Fitting a small helical binder to SecB

An asparagine sits partway along a helix of the preprotein translocase subunit SecB from the DPANN group, offering a polar amide amid leucines and isoleucines. That helix and a nearby proline-rich loop form the site for an 80-residue minibinder. All the structures and binding effects described here are computed, not measured.

Target sequence: MNPKTNNKEVITMTIIGFNFKEIKVRKEEGVKGKINIKNNVIITDVKEQDLSLGDKSQSALKFVFEFSSKYDPDCGEITLVGDLLFMESSAKTKEILAGWKKSKNIPKDVMAGILNTVLTKCNIEALVLSQRVNLPPPIPLPSVKQDFKKEEKK

Starting binder: SDEEKFKEMMVAFLREFGRELKKAMKEYGYSEEDFYKFLYANFVQRYDLLTEGEDVDEELFEEIEEEMEKIYDELIEEDQ

Structure prediction before any mutation:
Amino acid sequence: MNPKTNNKEVITMTIIGFNFKEIKVRKEEGVKGKINIKNNVIITDVKEQDLSLGDKSQSALKFVFEFSSKYDPDCGEITLVGDLLFMESSAKTKEILAGWKKSKNIPKDVMAGILNTVLTKCNIEALVLSQRVNLPPPIPLPSVKQDFKKEEKK
Amino acid sequence: SDEEKFKEMMVAFLREFGRELKKAMKEYGYSEEDFYKFLYANFVQRYDLLTEGEDVDEELFEEIEEEMEKIYDELIEEDQ
């Protein structure tokens, strides 16, 4: 499998599909006082996805995710489970899948692309769902780094 | 460079998120102030996640923040 070109391989990871499989939202009665919101996202599985057509130089992986917004103390929860289809060269997809099977590792550049789509879809969906059940928007609390920015001069 | 690639990735993330957030804003009537707050919070969240909570590179963070401000202005102005 020797490339016959010295040019950089044109690799653009392409997300070709995104699906929610489960959308759960729950609100408890008597939501009062200060609510602490904890958001979490994980990739729970990486699977080879057979594309029924075409170019054997490309193949697809299915990344399965689970997103949650938990409203403490026990005021509610939003849970989003789904998957996205990631298309890349067959060599790269095999490498990614092998790393996942060995150590549950996803290369940083691939993970960045996956997280961009998952967080974009899930943060917005959770925002919409919170409004439908009259829960506060599940925006993350500022980190310690944001306290640093508050001290910035004007 | 690795910093330039990271910045480009972050800007692409913010632009994509901003477009999707704007669609939700129109459907559910979020204010421009709410739009800015959500965009900023997601910028900080994505930055913190991808840098794994390490010390802030103040210059890089500010450069990306400036790009986020441009994205915000562009998205707000598209409706005017």

The asparagine is the target's Asn123, and every residue numbered above 80 likewise belongs to the target. The binder's first helix lies along Thr120, Ile124 and Val128, while its second hydrogen-bonds to Asn123 and reaches the loop around Ile139. Each variant is made from the current lead, initially this starting design.

The first variant puts leucine in place of Tyr28 and tyrosine in place of Phe38. Relative to the start, the pair makes the predicted interaction stronger. On the first helix, Leu28 still touches Val128 and Gln131 but gives up a hydrogen bond to Arg132. On the second, Tyr38 keeps the old ring's contacts, adds Leu141 and hydrogen-bonds to the Ile139 backbone. Either change could be responsible, and both carry forward.

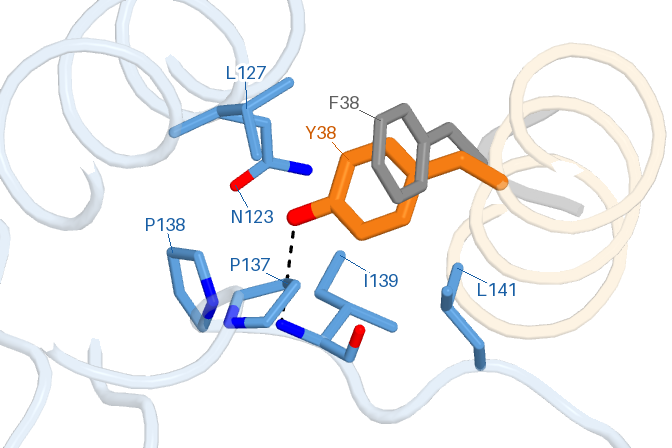
Tyrosine in place of Phe38 near Leu127, Ile139 and Leu141, with the old side chain gray, the new one orange and target residues blue. In every panel, a dashed line is a polar contact in that particular model; the text follows the consensus of the predictions, so the two can differ.

Next come methionine in place of Leu21 and alanine in place of Val44. In terms of predicted binding, this is a step backward. Met21 rests against Ile124, which leucine only grazed, and Ala44 and Tyr40 on the second helix pick up Phe148. These added contacts do not explain the decline, and the current lead stays.

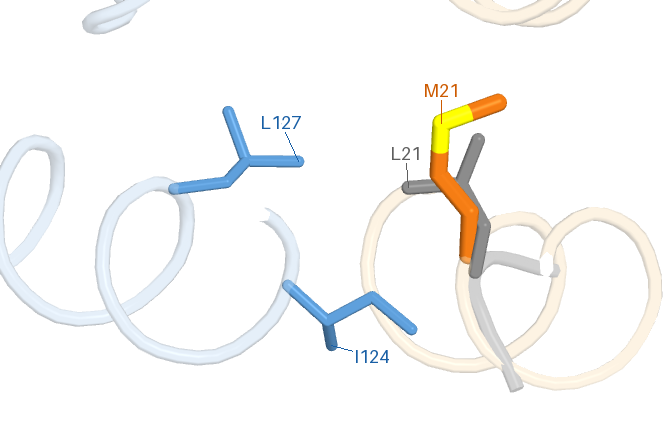
Methionine in place of Leu21, with the target's Ile124 and Leu127.

Another variant has valine in place of Ala24 and glycine in place of Ala41. Per the model, it probably enhances recognition of the target. Valine's branched side chain meets Ile124, which alanine hardly reached, while glycine removes a methyl group beside the target loop. The binder shifts, and Tyr38 gains Pro138 and moves its hydrogen bond from the backbone of Ile139 to that of Asn123. More bulk on one helix and less on the other may seat the binder better. Both changes join the current lead.

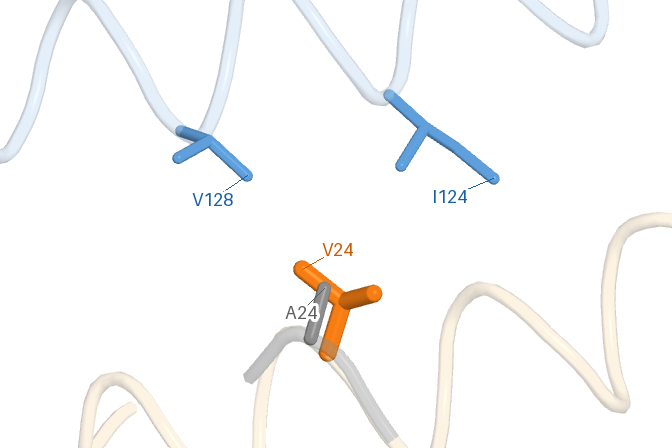
Valine in place of Ala24, with the target's Ile124 and Val128.

The binder bearing leucine in place of Phe17 and serine in place of Leu28 is predicted to underperform the current lead by a wide margin. Leu17 holds Ile124 but loses Thr120. Ser28 makes a backbone hydrogen bond to Gln131, but the packing against that residue and Val128 is gone. Shrinking both side chains probably strips too much nonpolar surface from the first helix.

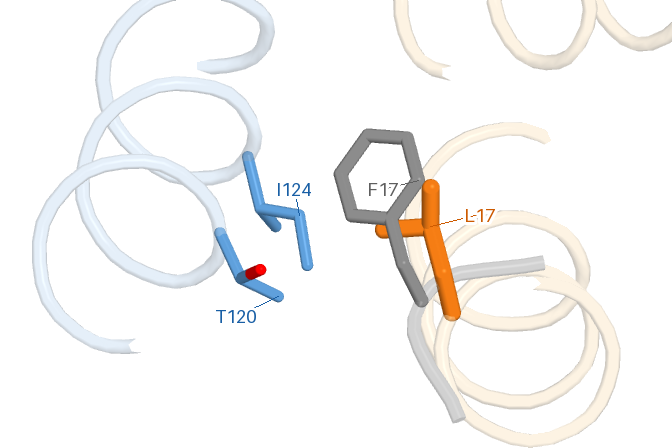
Leucine in place of Phe17, with the target's Thr120 and Ile124.

Asparagine in place of Tyr38 is unfavorable for modelled binding. The tyrosine spans Leu127 on the target helix and Pro137, Pro138, Ile139 and Leu141 on the loop. Asparagine retains only Ile139 and loses the bond to the Asn123 backbone, so a short amide appears unable to bridge the two surfaces.

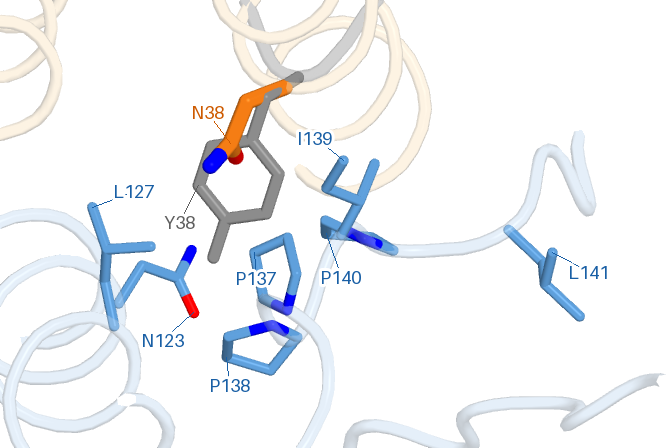
Asparagine in place of Tyr38, with the target's Asn123, Leu127 and Pro137 through Leu141.

Methionine in place of Tyr36, together with aspartate in place of Gln45, seems to hurt predicted binding. Position 36 on the second helix has only a glancing contact with Lys149 to lose. Gln45, however, hydrogen-bonds to Asn123, whereas the shorter, charged aspartate lies against Pro140 instead. The missing bond is a plausible cause, though the two changes are not tested apart.

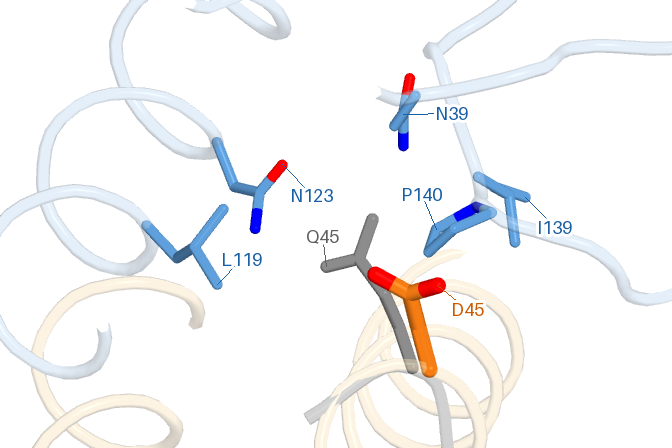
Aspartate in place of Gln45, with the target's Leu119, Asn123 and Pro140.

Methionine in place of Leu21 returns, now with isoleucine in place of Glu54. Relative to the current lead, the computed interaction is weaker. Met21 makes fuller contact with Ile124 and Leu127, but uncharged Ile54, in a binder loop, cannot keep glutamate's salt bridge to Lys108. That loss may matter, although methionine has now appeared in two setbacks and could share the blame.

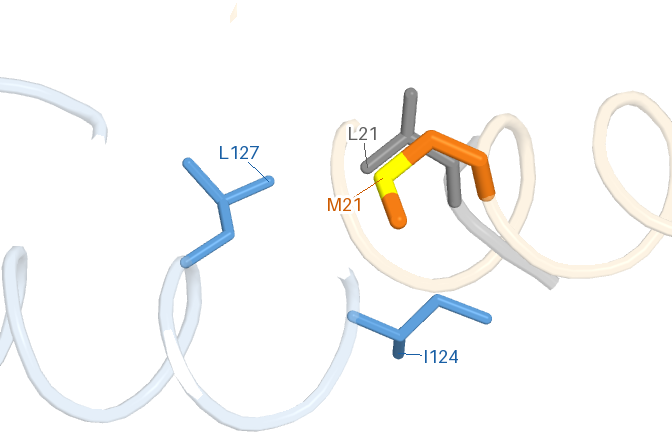
Methionine in place of Leu21, beside the target's Ile124 and Leu127.

In terms of predicted binding, serine in place of Asn42 is an improvement over the current lead. Serine keeps this second-helix position's hydrogen bond to Asn123 without pressing against it. As the binder resettles, Phe13 reaches Asn116, Phe17 reaches Asn123 and Leu28 reaches Leu127, though Arg46 loses some contact with Asn116. The smaller side chain may let the first helix fit more closely. This variant becomes the current lead.

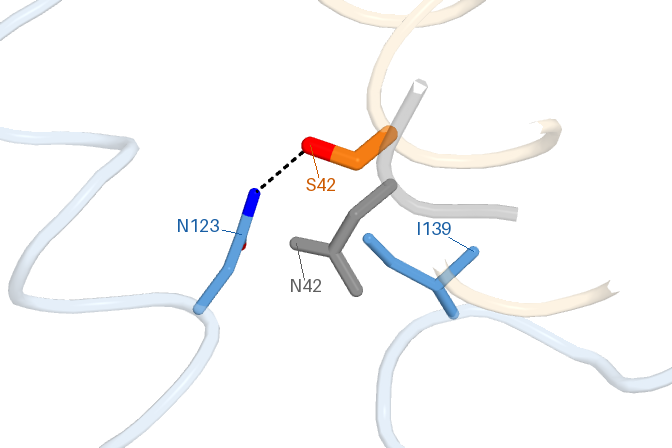
Serine in place of Asn42, with the target's Asn123 and Ile139.

The next variant puts phenylalanine in place of both Tyr38 and Ser42. Per the model, this probably impairs recognition severely. Neither new ring has a hydroxyl, and both positions lose their hydrogen bonds to Asn123. Phe38 keeps only Leu127 and Ile139, while Phe42 sets a bulky nonpolar group against the asparagine, which is likely a poor match.

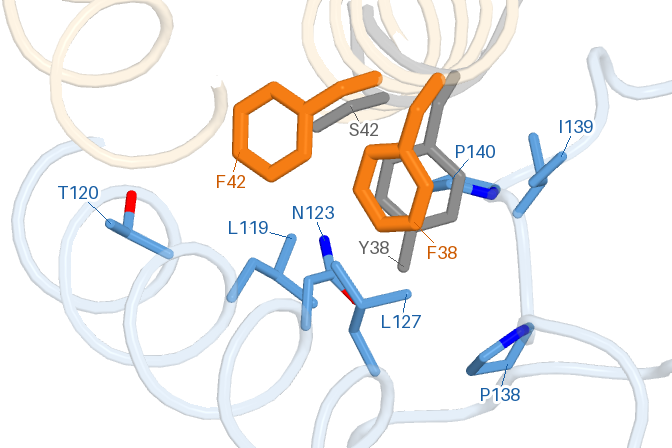
Phenylalanine in place of Tyr38 and Ser42, with the target's Asn123, Leu127 and Ile139.

The binder bearing histidine in place of Glu33 is expected to perform much like the current lead. Neither side chain holds a lasting contact with the target from this spot on the second helix. Nearby binder residues lose some contacts with Leu141 and Pro142, apparently at little cost. The change is not kept.

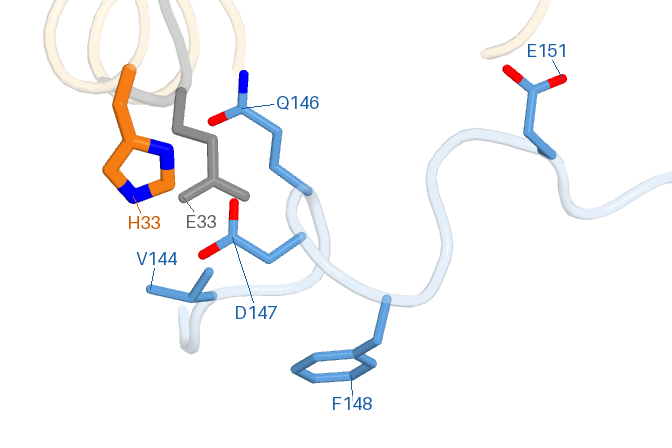
Histidine in place of Glu33, with the target's Gln146, Asp147 and Phe148.

Isoleucine in place of Leu50, paired with tryptophan in place of Tyr72, is roughly neutral for modelled binding. Ile50 covers Ala112 and Leu115 just as leucine does, as one might expect of similar hydrophobic side chains. On the third helix, Tyr72 only brushes Lys150, and tryptophan finds no regular partner. The current lead stands.

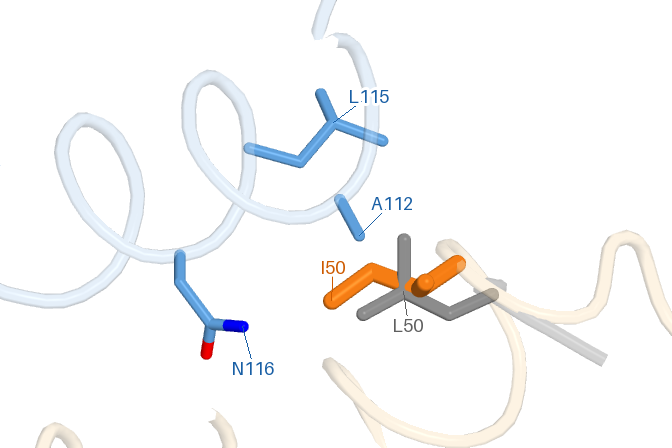
Isoleucine in place of Leu50, with the target's Ala112, Leu115 and Asn116.

Tyrosine in place of Leu28 and alanine in place of Gly41 restore two starting residues. Together they seem to hurt predicted binding badly. Tyr28 touches Val128 and Gln131 but loses Leu127 and the backbone hydrogen bond to Gln131, while Ala41 merely skims the loop. Elsewhere, Phe13 leaves Asn116, and Tyr30 and Asp34 leave Leu141. Extra bulk at either position may unseat the binder.

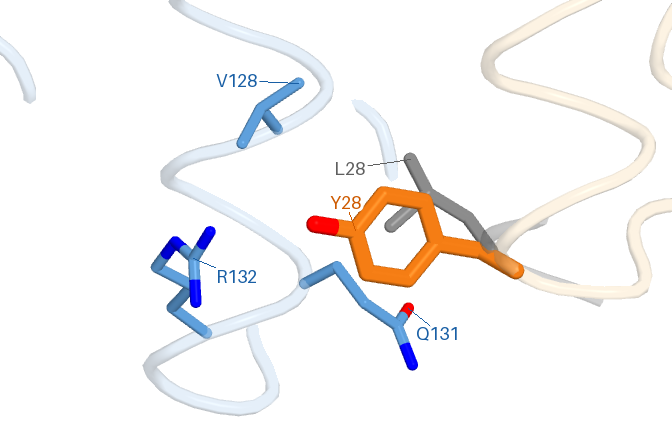
Tyrosine in place of Leu28, with the old binder laid onto the new pose beside the target's Val128, Gln131 and Arg132.

Relative to the current lead, asparagine in place of Arg15 makes the predicted interaction weaker. Neither residue at this first-helix position engages the target consistently, so direct contacts offer no explanation. The effect may be indirect, since the binder moves, parting Phe13 from Asn116, Leu28 from Leu127 and Tyr30 from Pro137.

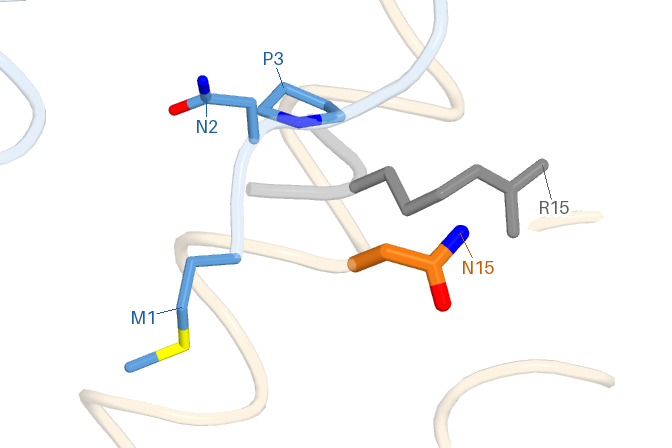
Asparagine in place of the binder's Arg15, with the target's Met1, Asn2 and Pro3.

For computed binding, leucine in place of Val24 is a large step backward. The longer side chain adds Leu127 and Val128 to valine's contact with Ile124. But the binder shifts, Leu28 loses Val128, and Tyr30 and Asp34 come away from Leu141. Leucine may overfill the space, gaining contacts at its neighbors' expense.

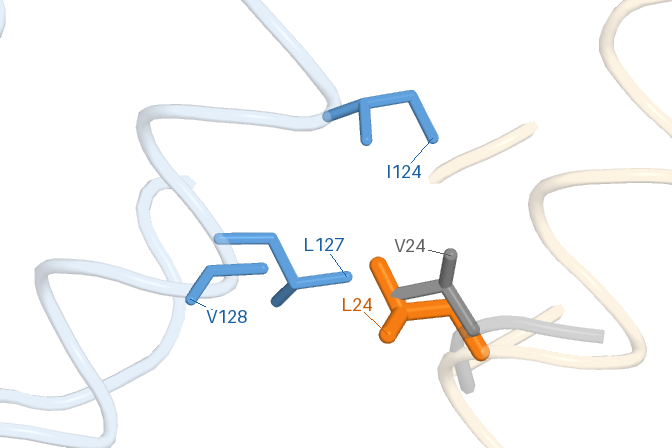
Leucine in place of Val24, with the target's Ile124, Leu127 and Val128.

Per the model, phenylalanine in place of Tyr38, this time alone, probably impairs recognition. Removing the hydroxyl costs the hydrogen bond to the Asn123 backbone, and the ring trades Pro137 and Leu141 for Pro140. The hydroxyl thus seems to help position the ring. The drop is smaller than when Phe42 came with it, suggesting that Phe42 did harm of its own.

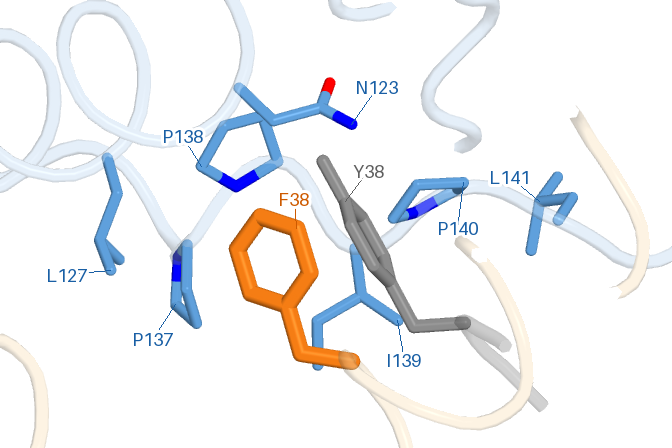
Phenylalanine in place of Tyr38, with the target's Asn123, Leu127 and Pro137 through Leu141.

Arginine in place of Tyr38, with phenylalanine in place of Tyr40, is strongly unfavorable for predicted binding. Arginine lies along the loop and hydrogen-bonds to the Ile139 backbone, but lets go of Asn123 and Leu127. Phe40 meets Pro142, where tyrosine only grazed Lys149. A flexible, charged chain is probably a poor bridge between helix and loop, though its effect is not separated from that of Phe40.

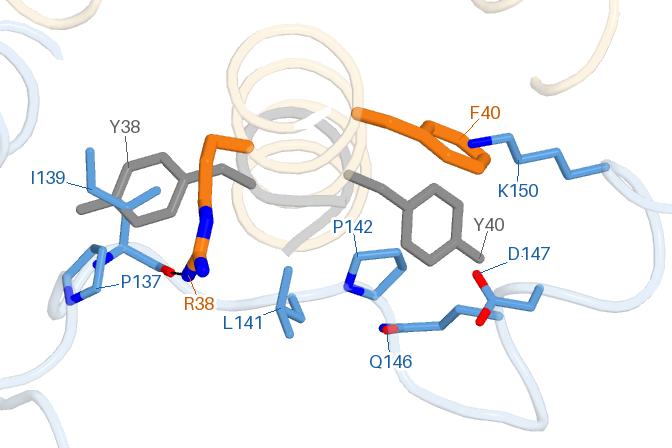
Arginine in place of Tyr38 and phenylalanine in place of Tyr40, with the target's Pro137, Ile139, Leu141 and Pro142.

Leucine in place of Tyr30 and glutamate in place of Lys37 seem to hurt modelled binding greatly. From the loop between the binder's first two helices, Tyr30 touches Leu127, Pro137 and Leu141, whereas leucine scarcely reaches the target. Glu37 keeps Leu141 but loses lysine's packing against Pro142 and its hydrogen bond to that residue's backbone. Both changes plausibly loosen the hold on the target loop.

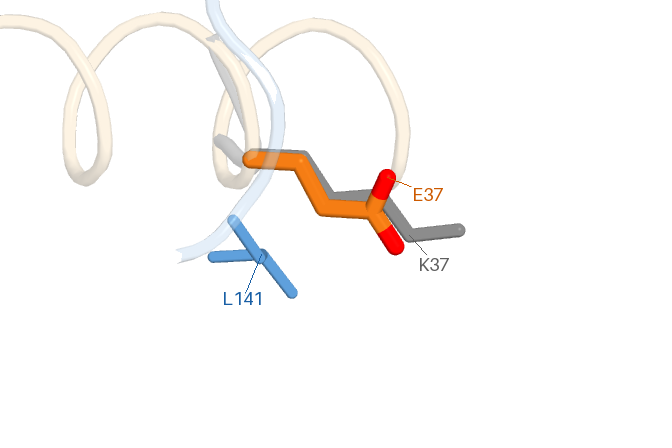
Glutamate in place of Lys37, with the old binder laid onto the new pose beside the target's Leu141.

The best design overall is therefore the variant that introduced Ser42, which also carries Val24, Leu28, Tyr38 and Gly41. It is predicted to bind far better than the start, with a confidently modelled interface.

Final binder: SDEEKFKEMMVAFLREFGRELKKVMKELGYSEEDFYKYLYGSFVQRYDLLTEGEDVDEELFEEIEEEMEKIYDELIEEDQ

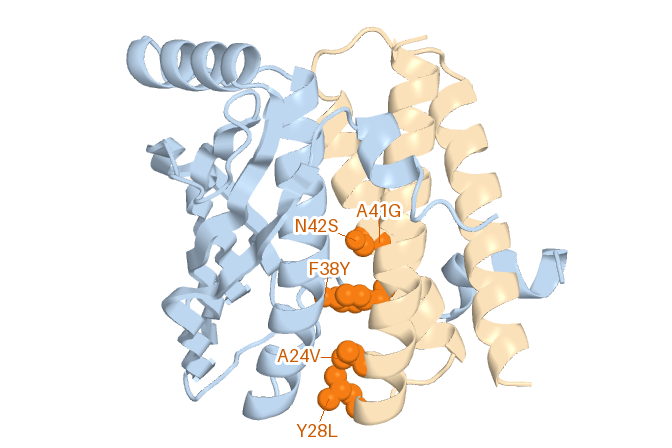
The final complex, with the target pale blue, the binder pale orange and the side chains that differ from the start as orange spheres.

The predictions favor a binder that gives Asn123 polar partners and covers the nonpolar surface around it. Tyrosine is the best residue tried at binder position 38, bonding to the Asn123 backbone while its ring joins Leu127 to the proline-rich loop. A small serine at 42 and a glutamine at 45 supply further hydrogen bonds to the asparagine. Along the first helix, the favored set is hydrophobic and closely sized, with phenylalanine at 17, valine at 24 and leucine at 28, accompanied by glycine at 41 on the second. Tyr30 and Lys37 hold the target loop, while leucine or isoleucine at 50 and the Glu54 salt bridge serve the other end of the site. Several of these preferences rest only on paired changes.

The predictions argue against replacing Tyr38, putting a large ring at 42, enlarging Val24, or shrinking 17 and 28 together. They also caution against judging a change by its own contacts: leucine at 24 touches more of the target and fares much worse, and asparagine at 15 is a setback from outside the interface.